# Mutating a minibinder against a MarR family regulator

The target is a MarR family transcriptional regulator from unclassified Sphingorhabdus.

Target sequence: MSLEAEADYAALAAIELQANQQRNIYFSNSQIFGDPAWQLMLEAYIATTENRCVDLSDLESELCRPASVVARLAAILEAEGYLERCRSHKVQHIGAVKLTSNAIAWCEQCLEFKHGKRHGELD

Starting binder sequence: MKTPKEIALEIYEKLVKEFQEEFGEEEAKEALKEMFPEEELKEMNDEKEIKAYIKWMKSLFEEFKELKKEEKKENEN

In silico complex, binder last:
């Protein structure tokens, strides 16, 4: 039976645990970091690849969380240095955010760590 | 005598009033509900989180003022 025909779920679970541990290391100074904050940062990272900021209404929709939760997450992540404000050209986009340069680098290190574990298992 | 949460709620109410005075009650009410949900303040208990949220609110308020001034200048050529 080839390894390509069946997923080794225990190995995938171990990779997920290692990725979580790595994220906790990179964001160890955050008092709010967890799944919702990471999801927010991933949405902001995707927007970075599209050369756009993400506004609070987009985050509310994508995270499936109330606006109050999203606003709290964004405010704290900004204070911790992971988010910064974008200048908005329209009132309905006020509160748009993007990742800081450090947050981009740390997100990419976390993503690369997980990518390397999945592909580096043959090494 | 006031708790950090009570202080934050007073600042919130002051910002809401300033916003209404600057831009009118209806427009300020809509923008503030989406940008500064009061219910999140009520559930916060950590002083550092409350301070971050207040700073965020003040920053959004200033951006709103700047955008409204820009719109007004463009209409008054």
């Amino acid at each position: 039976m080839s390894l390509e025909a069946e997923a080794d779920y225990a190995a995938l679970a171990a990779i997920e645990l290692q990725a979580n541990q790595q994220r906790n290391i990179y964001f160890s100074n955050s008092q709010i970091f967890g799944d919702p904050a990471w999801q927010l940062m991933l949405e902001a990272y995707i927007a970075t690849t599209e050369n756009r900021c993400v506004d609070l209404s987009d985050l509310e929709s994508e995270l499936c969380r109330p606006a109050s939760v999203v606003a709290r997450l964004a405010a704290i992540l900004e204070a911790e240095g992971y988010l910064e404000r974008c200048r908005s050209h329209k009132v309905q986009h006020i509160g748009a955010v993007k990742l800081t340069s450090n947050a981009i680098a740390w997100c990419e290190q976390c993503l690369e760590f997980k990518h390397g574990k999945r592909h580096g298992e043959l090494d | 005598m006031k708790t950090p949460k009570e202080i934050a709620l007073e600042i919130y109410e002051k910002l809401v009033k300033e916003f209404q005075e600057e831009f009118g009650e209806e427009e300020a009410k809509e923008a503030l509900k989406e940008m500064f949900p009061e219910e999140e303040l009520k559930e916060m208990n950590d002083e550092k989180e409350i301070k971050a949220y207040i700073k965020w609110m003040k920053s959004l308020f200033e951006e709103f003022k700047e955008l409204k001034k820009e719109e007004k200048k463009e209409n008054e050529n």

All structures and binding effects described here are computed predictions, with nothing measured in the laboratory.

## 1. S59L and L67F

Binder S59 hydrogen-bonds to target R85, and binder L67 rests against target S88, H89, V91 and I94. What happens with S59L and L67F?

Predicted binding is greatly reduced, and the starting design remains the parent sequence. The mutant has no reliable placement on the target. Leucine cannot make serine's hydrogen bond, and phenylalanine may crowd the target loop, so either could be responsible.

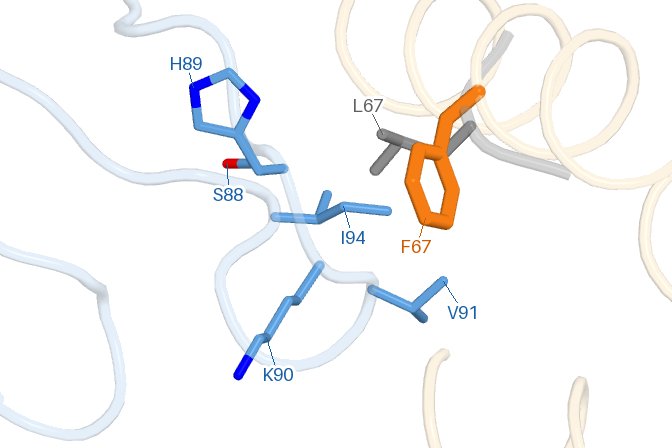
L67F is laid onto the parent's pose near target S88, H89, V91 and I94, with the old side chain gray, the new one orange and target residues blue. Here and below, any dashes link polar atoms that lie close in one sampled model; the description keeps to bonds found in a majority of the models.

## 2. E49V and W56K

Binder E49 forms a salt bridge with target R72 and touches I76, while binder W56 lies against target L56, A74, A75, E78, R85 and V97. How do E49V and W56K fare?

The mutant comes out far behind in the prediction. No dependable complex emerges, plausibly because lysine brings a charge to a largely nonpolar patch, although valine's share is unknown.

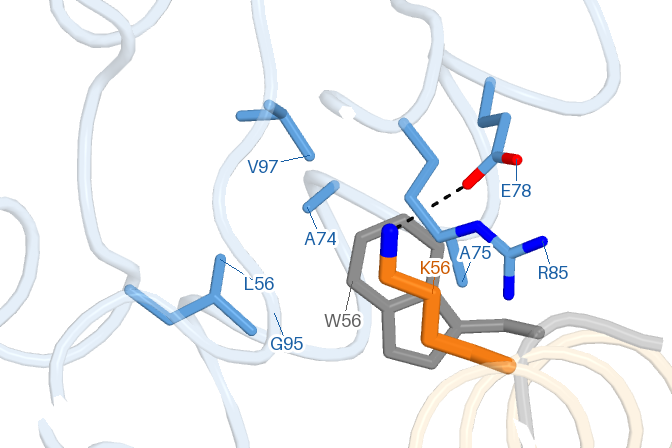
W56K is shown with target L56, A74, A75, E78 and R85.

## 3. L60N and L67V

Binder L60 contacts target R85 and I94, and binder L67 meets target S88, H89, V91 and I94. What do L60N and L67V do?

They are predicted to strengthen binding, and both enter the parent sequence. N60 hydrogen-bonds to target R85 while still touching I94, and V67 sits against target H89 and K90. Binder S59 and E63 lose their hydrogen bonds to the target. An amide may suit the neighboring arginine better than leucine does, and compact valine may fit the loop more easily, but their effects cannot be separated.

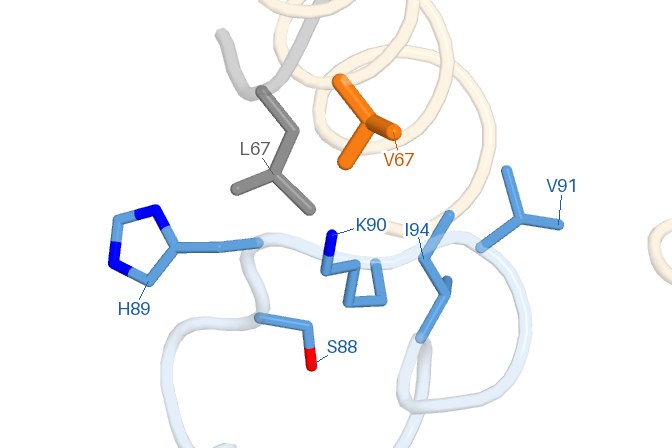
L67V is shown beside target S88, H89, K90, V91 and I94.

## 4. P37Y and W56V

Binder P37 touches target S68, and binder W56 covers the patch around target L56, A74 and A75. What follows from P37Y and W56V?

Predicted binding is sharply reduced, with no trustworthy bound arrangement. Valine may be too small to cover the patch, and replacing proline could also loosen the binder's loop.

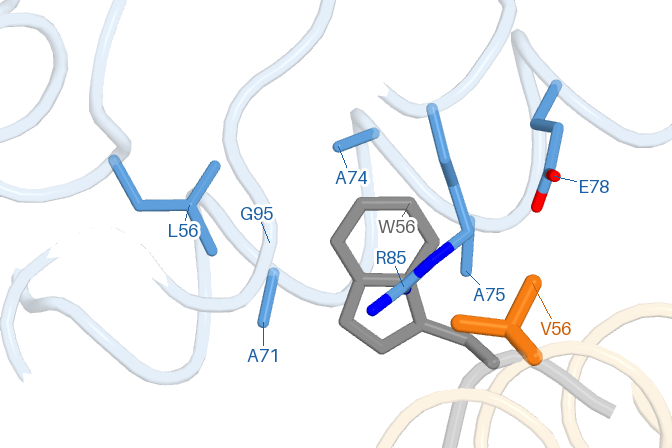
W56V is laid onto the parent's pose near target L56, A71, A74 and A75.

## 5. K48E and F64E

Binder K48 only grazes target Q31, whereas binder F64 lies on target V91 and I94. What is the effect of K48E and F64E?

The pair is predicted to weaken binding greatly, and the binder's position becomes uncertain. A carboxylate facing two hydrophobic side chains is a likely cause, though the charge reversal at 48 may contribute.

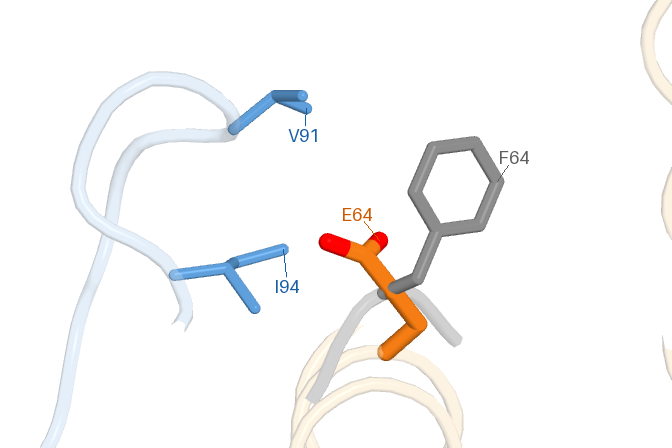
F64E is laid onto the parent's pose beside target V91 and I94.

## 6. K48R and E71H

Binder K48 and E71 make only glancing contact with target Q31 and V91, respectively. How does a mutant with K48R and E71H compare?

Predicted binding is essentially unchanged, so neither mutation is kept. R48 gains a salt bridge with target E80, and H71 brushes target H89. A charge pair at the rim may earn little because water competes for both partners.

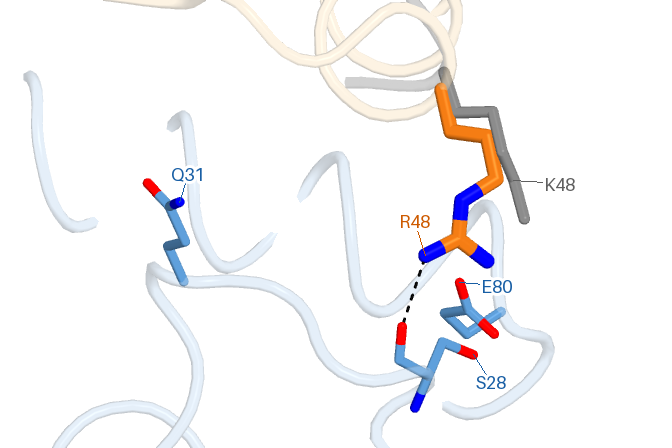
K48R is shown with target S28, Q31 and E80.

## 7. E40G and E49Q

Binder E40 and E49 both form salt bridges with target R72; the first also hydrogen-bonds to target S68, and the second touches target I76. What results from E40G and E49Q?

The mutant comes out about level in the prediction, and the parent sequence stays. G40 scarcely reaches the target, while Q49 retains the contact with target I76. Both salt bridges are gone, which suggests that they contribute little overall.

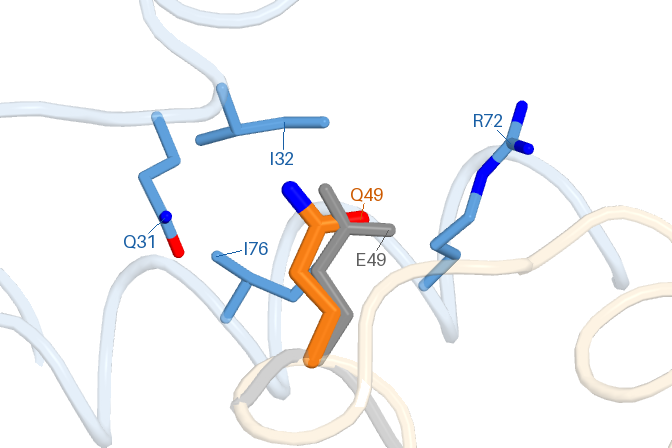
E49Q is shown with target Q31, I32, R72 and I76.

## 8. E40I and W56Q

Binder E40 engages target S68 and R72, and binder W56 spans the surface around target L56, A74 and A75. What happens with E40I and W56Q?

This mutant falls far behind in the prediction and has no convincing docked structure. Since glycine is tolerated at 40 in mutant 7, suspicion falls mainly on exchanging the aromatic ring for a polar amide.

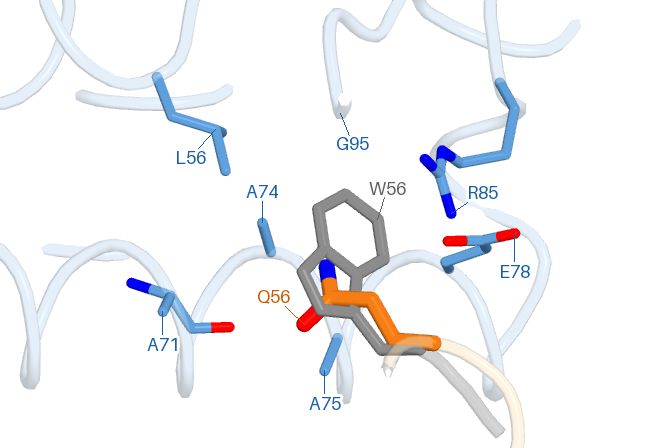
W56Q is shown with target L56, A71, A74 and A75.

## 9. M35L and F64Y

Binder M35 touches target I94, and binder F64 touches target V91 and I94. How do M35L and F64Y fare?

Predicted binding is improved, and both mutations join the parent sequence. The new side chains keep the same partners. Elsewhere, binder E63 regains a hydrogen bond to target S88, binder E40 loses its bond to target S68, and binder E34 approaches the like-charged target E60. Both mutations preserve nonpolar packing, but the contacts do not clearly explain the gain.

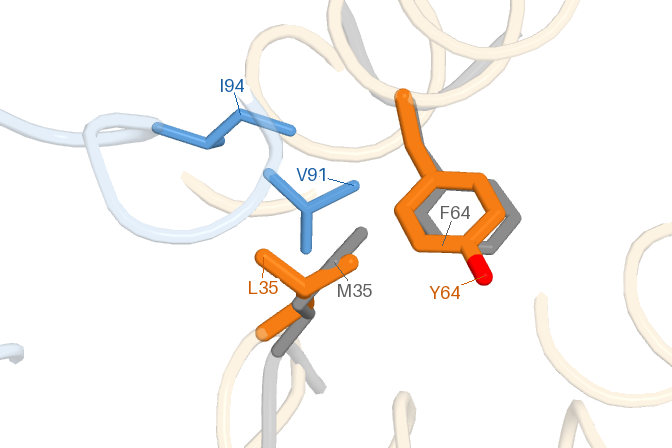
F64Y and M35L are shown with target V91 and I94.

## 10. M57F and K68Y

Binder M57 has no consistent target partner, and binder K68 just reaches target V91. What do M57F and K68Y do?

They are predicted to weaken binding. Y68 and binder E71 now lie against target V91, so added contact is evidently not enough. Phenylalanine at 57 might disturb the binder's own packing, but the cause is unclear.

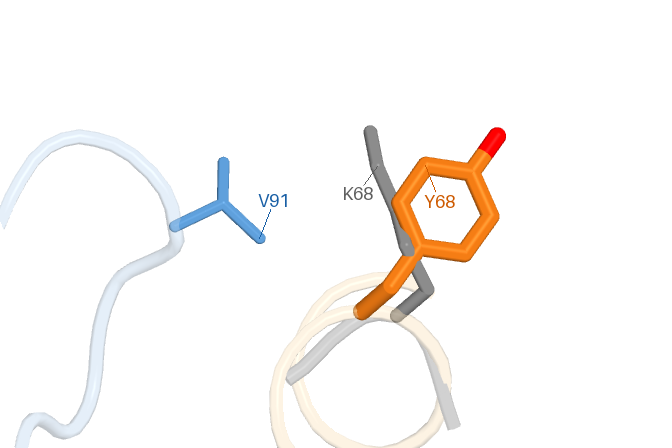
K68Y is shown beside target V91.

## 11. M44E and E63P

Binder M44 leans on target R72. Binder E63 forms a salt bridge with target R85, hydrogen-bonds to S88 and touches I94. What follows from M44E and E63P?

Predicted binding is greatly reduced, and no reliable complex forms in the model. Proline removes the carboxylate and lacks the backbone NH that a helix uses, so it probably distorts this binding helix. M44E may add to the loss.

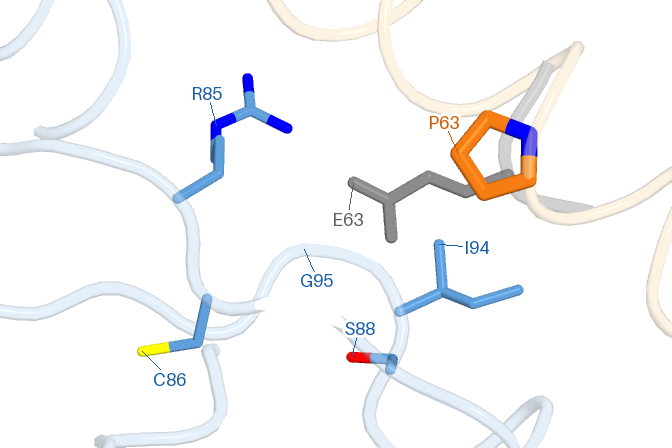
E63P is shown with target R85, S88 and I94.

## 12. E34N and E49L

Binder E34 sits near the like-charged target E60, while binder E49 pairs with target R72 and touches I76. How do E34N and E49L compare with the parent sequence?

The mutant comes out behind in the prediction. N34 grazes target A67, and L49 contacts target Q31 and I76. The lost salt bridge is a poor explanation given mutant 7; perhaps leucine suits this partly polar site less well than glutamine, or N34 carries a cost.

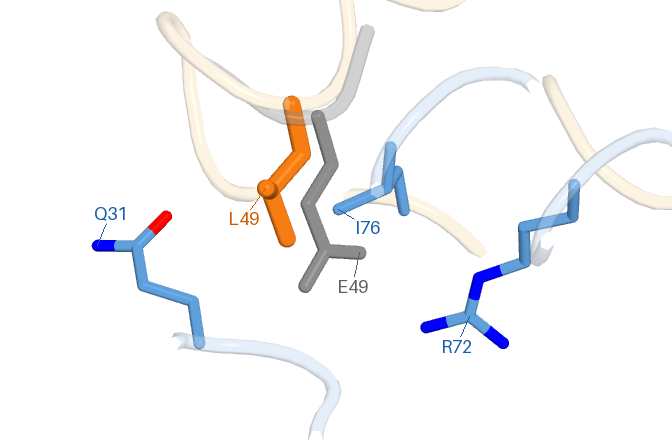
E49L is shown with target Q31, R72 and I76.

## 13. E63D and E70R

Binder E63 engages target R85, S88 and I94, and binder E70 skims target R87 and H89. What is the effect of E63D and E70R?

The pair is predicted to weaken binding substantially. D63 keeps the salt bridge and the packing but loses the hydrogen bond to target S88, while R70 hydrogen-bonds to target H89 and the S88 backbone. Aspartate may be too short here, or arginine may be unwelcome beside an already basic loop.

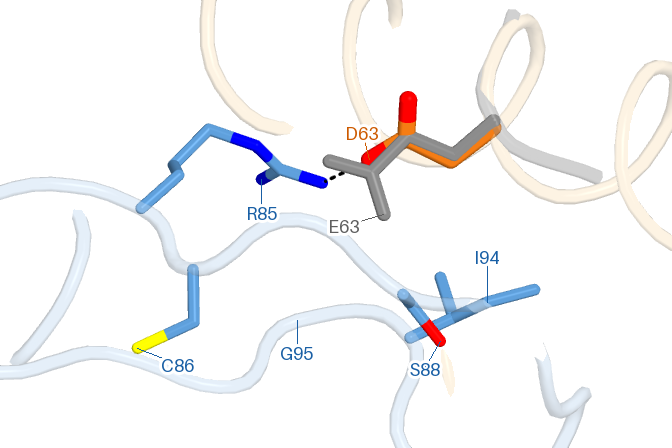
E63D is shown with target R85, S88 and I94.

## 14. A52Q and E71Q

Binder A52 lightly touches target A75, I76 and A79, and binder E71 brushes target V91. What results from A52Q and E71Q?

Predicted binding is reduced. Q52 presses against target A79, and Q71 has no lasting contact. A larger, polar residue at 52 may fit this nonpolar helix face poorly, though that mutation is not tested alone.

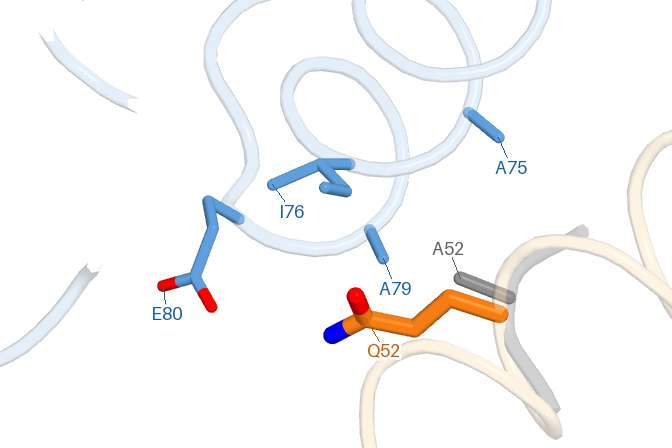
A52Q is shown with target A75, I76, A79 and E80.

## 15. E40K and E70D

Binder E40 lies against target S68 and V69 and forms a salt bridge with R72; binder E70 hardly reaches target R87 and H89. How do E40K and E70D fare?

The prediction puts this mutant far behind. K40 retains only target S68, and D70 has no stable partner. Removing the charge at 40 is tolerated in mutant 7, so repulsion between lysine and target R72 is a plausible cause, with a cost from D70 also possible.

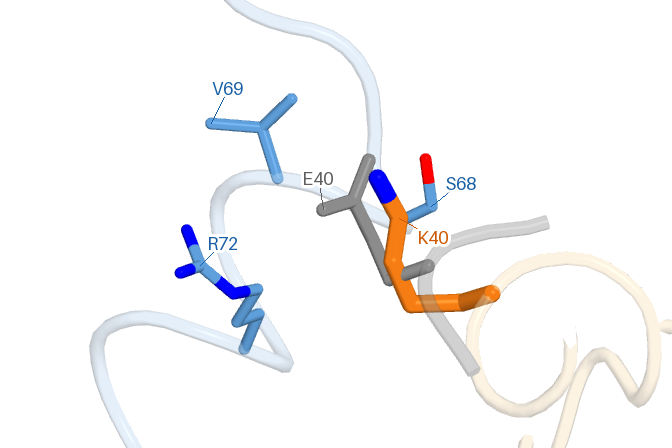
E40K is shown with target S68, V69 and R72.

## 16. E49Y and K68R

Binder E49 pairs with target R72 and touches I76, while binder K68 grazes target V91. What happens with E49Y and K68R?

They are predicted to weaken binding. Y49 keeps only target I76 and R68 makes no persistent contact, although binder K48 gains a salt bridge with target E80. A bulky ring may suit position 49 poorly, but the contacts do not settle the cause.

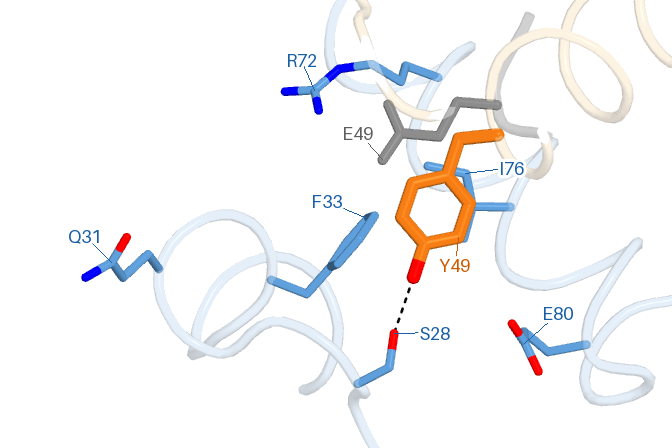
E49Y is shown with target Q31, R72, I76 and E80.

## 17. K33G and W56F

Binder K33 has no regular target contact, while binder W56 touches target L56, A74, A75, E78, R85, G95 and V97. What do K33G and W56F do?

The mutant comes out ahead in the prediction and becomes the parent sequence. F56 sits on target L56, A71, A74 and A75, and binder L35 moves from target I94 to target L56, A67 and A71. The smaller ring may let both side chains share one hydrophobic patch, although glycine could also enable the shift.

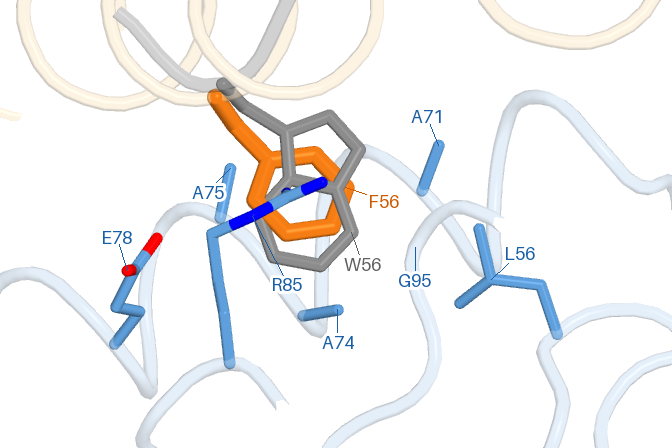
W56F is shown with target L56, A71, A74 and A75.

## 18. E34S and E43K

Binder E34 lightly touches target A67 and S68, and binder E43 has no consistent partner. What follows from E34S and E43K?

Predicted binding is reduced. S34 makes a backbone-to-backbone hydrogen bond with target S68, and K43 just reaches target R72. Bringing a positive charge toward that arginine may outweigh the new bond.

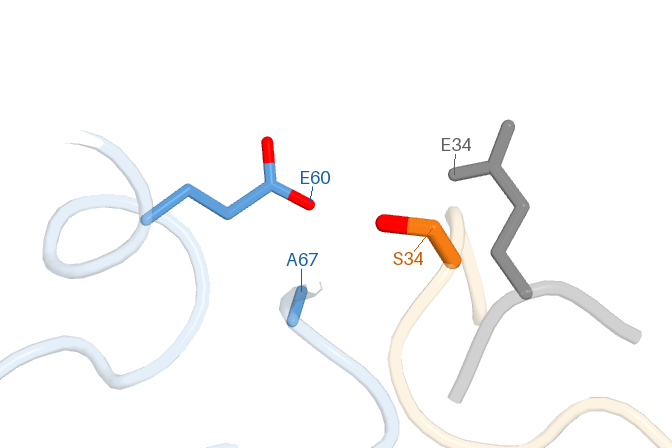
E34S is shown with target E60 and A67.

## 19. E49Q and F56Y

Binder E49 now rests only on target I76, and binder F56 on target L56, A71, A74 and A75. How do E49Q and F56Y fare?

The mutant comes out far behind in the prediction. Both residues keep their packing and add hydrogen bonds, Q49 to target R72 and Y56 to the backbone of target G95, but binder L35 loses target L56, A67 and A71. Since E49Q is tolerated in mutant 7, the likelier cause is the tyrosine hydroxyl disrupting the hydrophobic cluster.

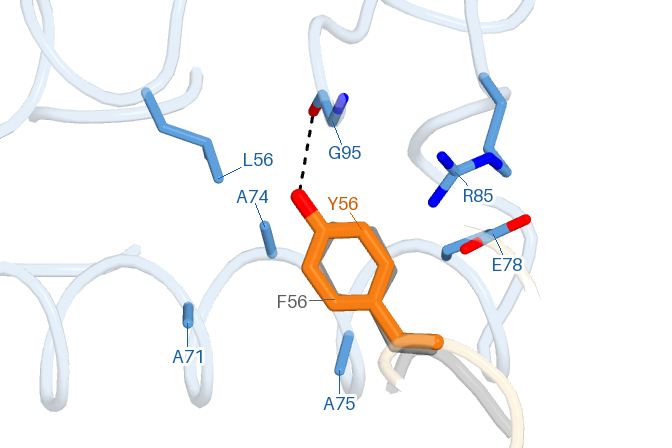
F56Y is shown with target L56, A71, A74, A75 and G95.

## What the predictions favor

The best design is mutant 17, which carries K33G, M35L, W56F, L60N, F64Y and L67V and is predicted to bind far better than the starting design.

Final sequence: MKTPKEIALEIYEKLVKEFQEEFGEEEAKEALGELFPEEELKEMNDEKEIKAYIKFMKSNFEEYKEVKKEEKKENEN

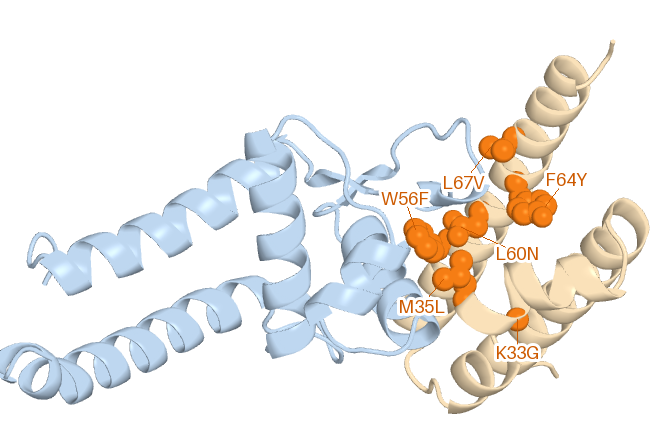
The whole final complex is shown with the target pale blue, the binder pale orange and side chains that differ from the start as orange spheres.

Because the mutations come in pairs, preferences at single positions are inferences. Against the nonpolar patch of target L56, A67, A71, A74 and A75, the predictions favor binder F56 and L35. Tryptophan is workable at 56, but every mutant with lysine, valine, glutamine or tyrosine there falls far behind.

Along target R85 to I94, they favor a mixed surface on the binder: an amide at 60 and glutamate at 63 to engage the arginine, an aromatic ring at 64 over target V91 and I94, and a compact hydrophobic residue at 67.

They disfavor positive charge near target R72, proline or aspartate at binder 63, an acid at 64, hydrophobic replacements at 49 and possibly extra bulk at 52. Additional salt bridges and hydrogen bonds at the rim bring no dependable gain in predicted binding.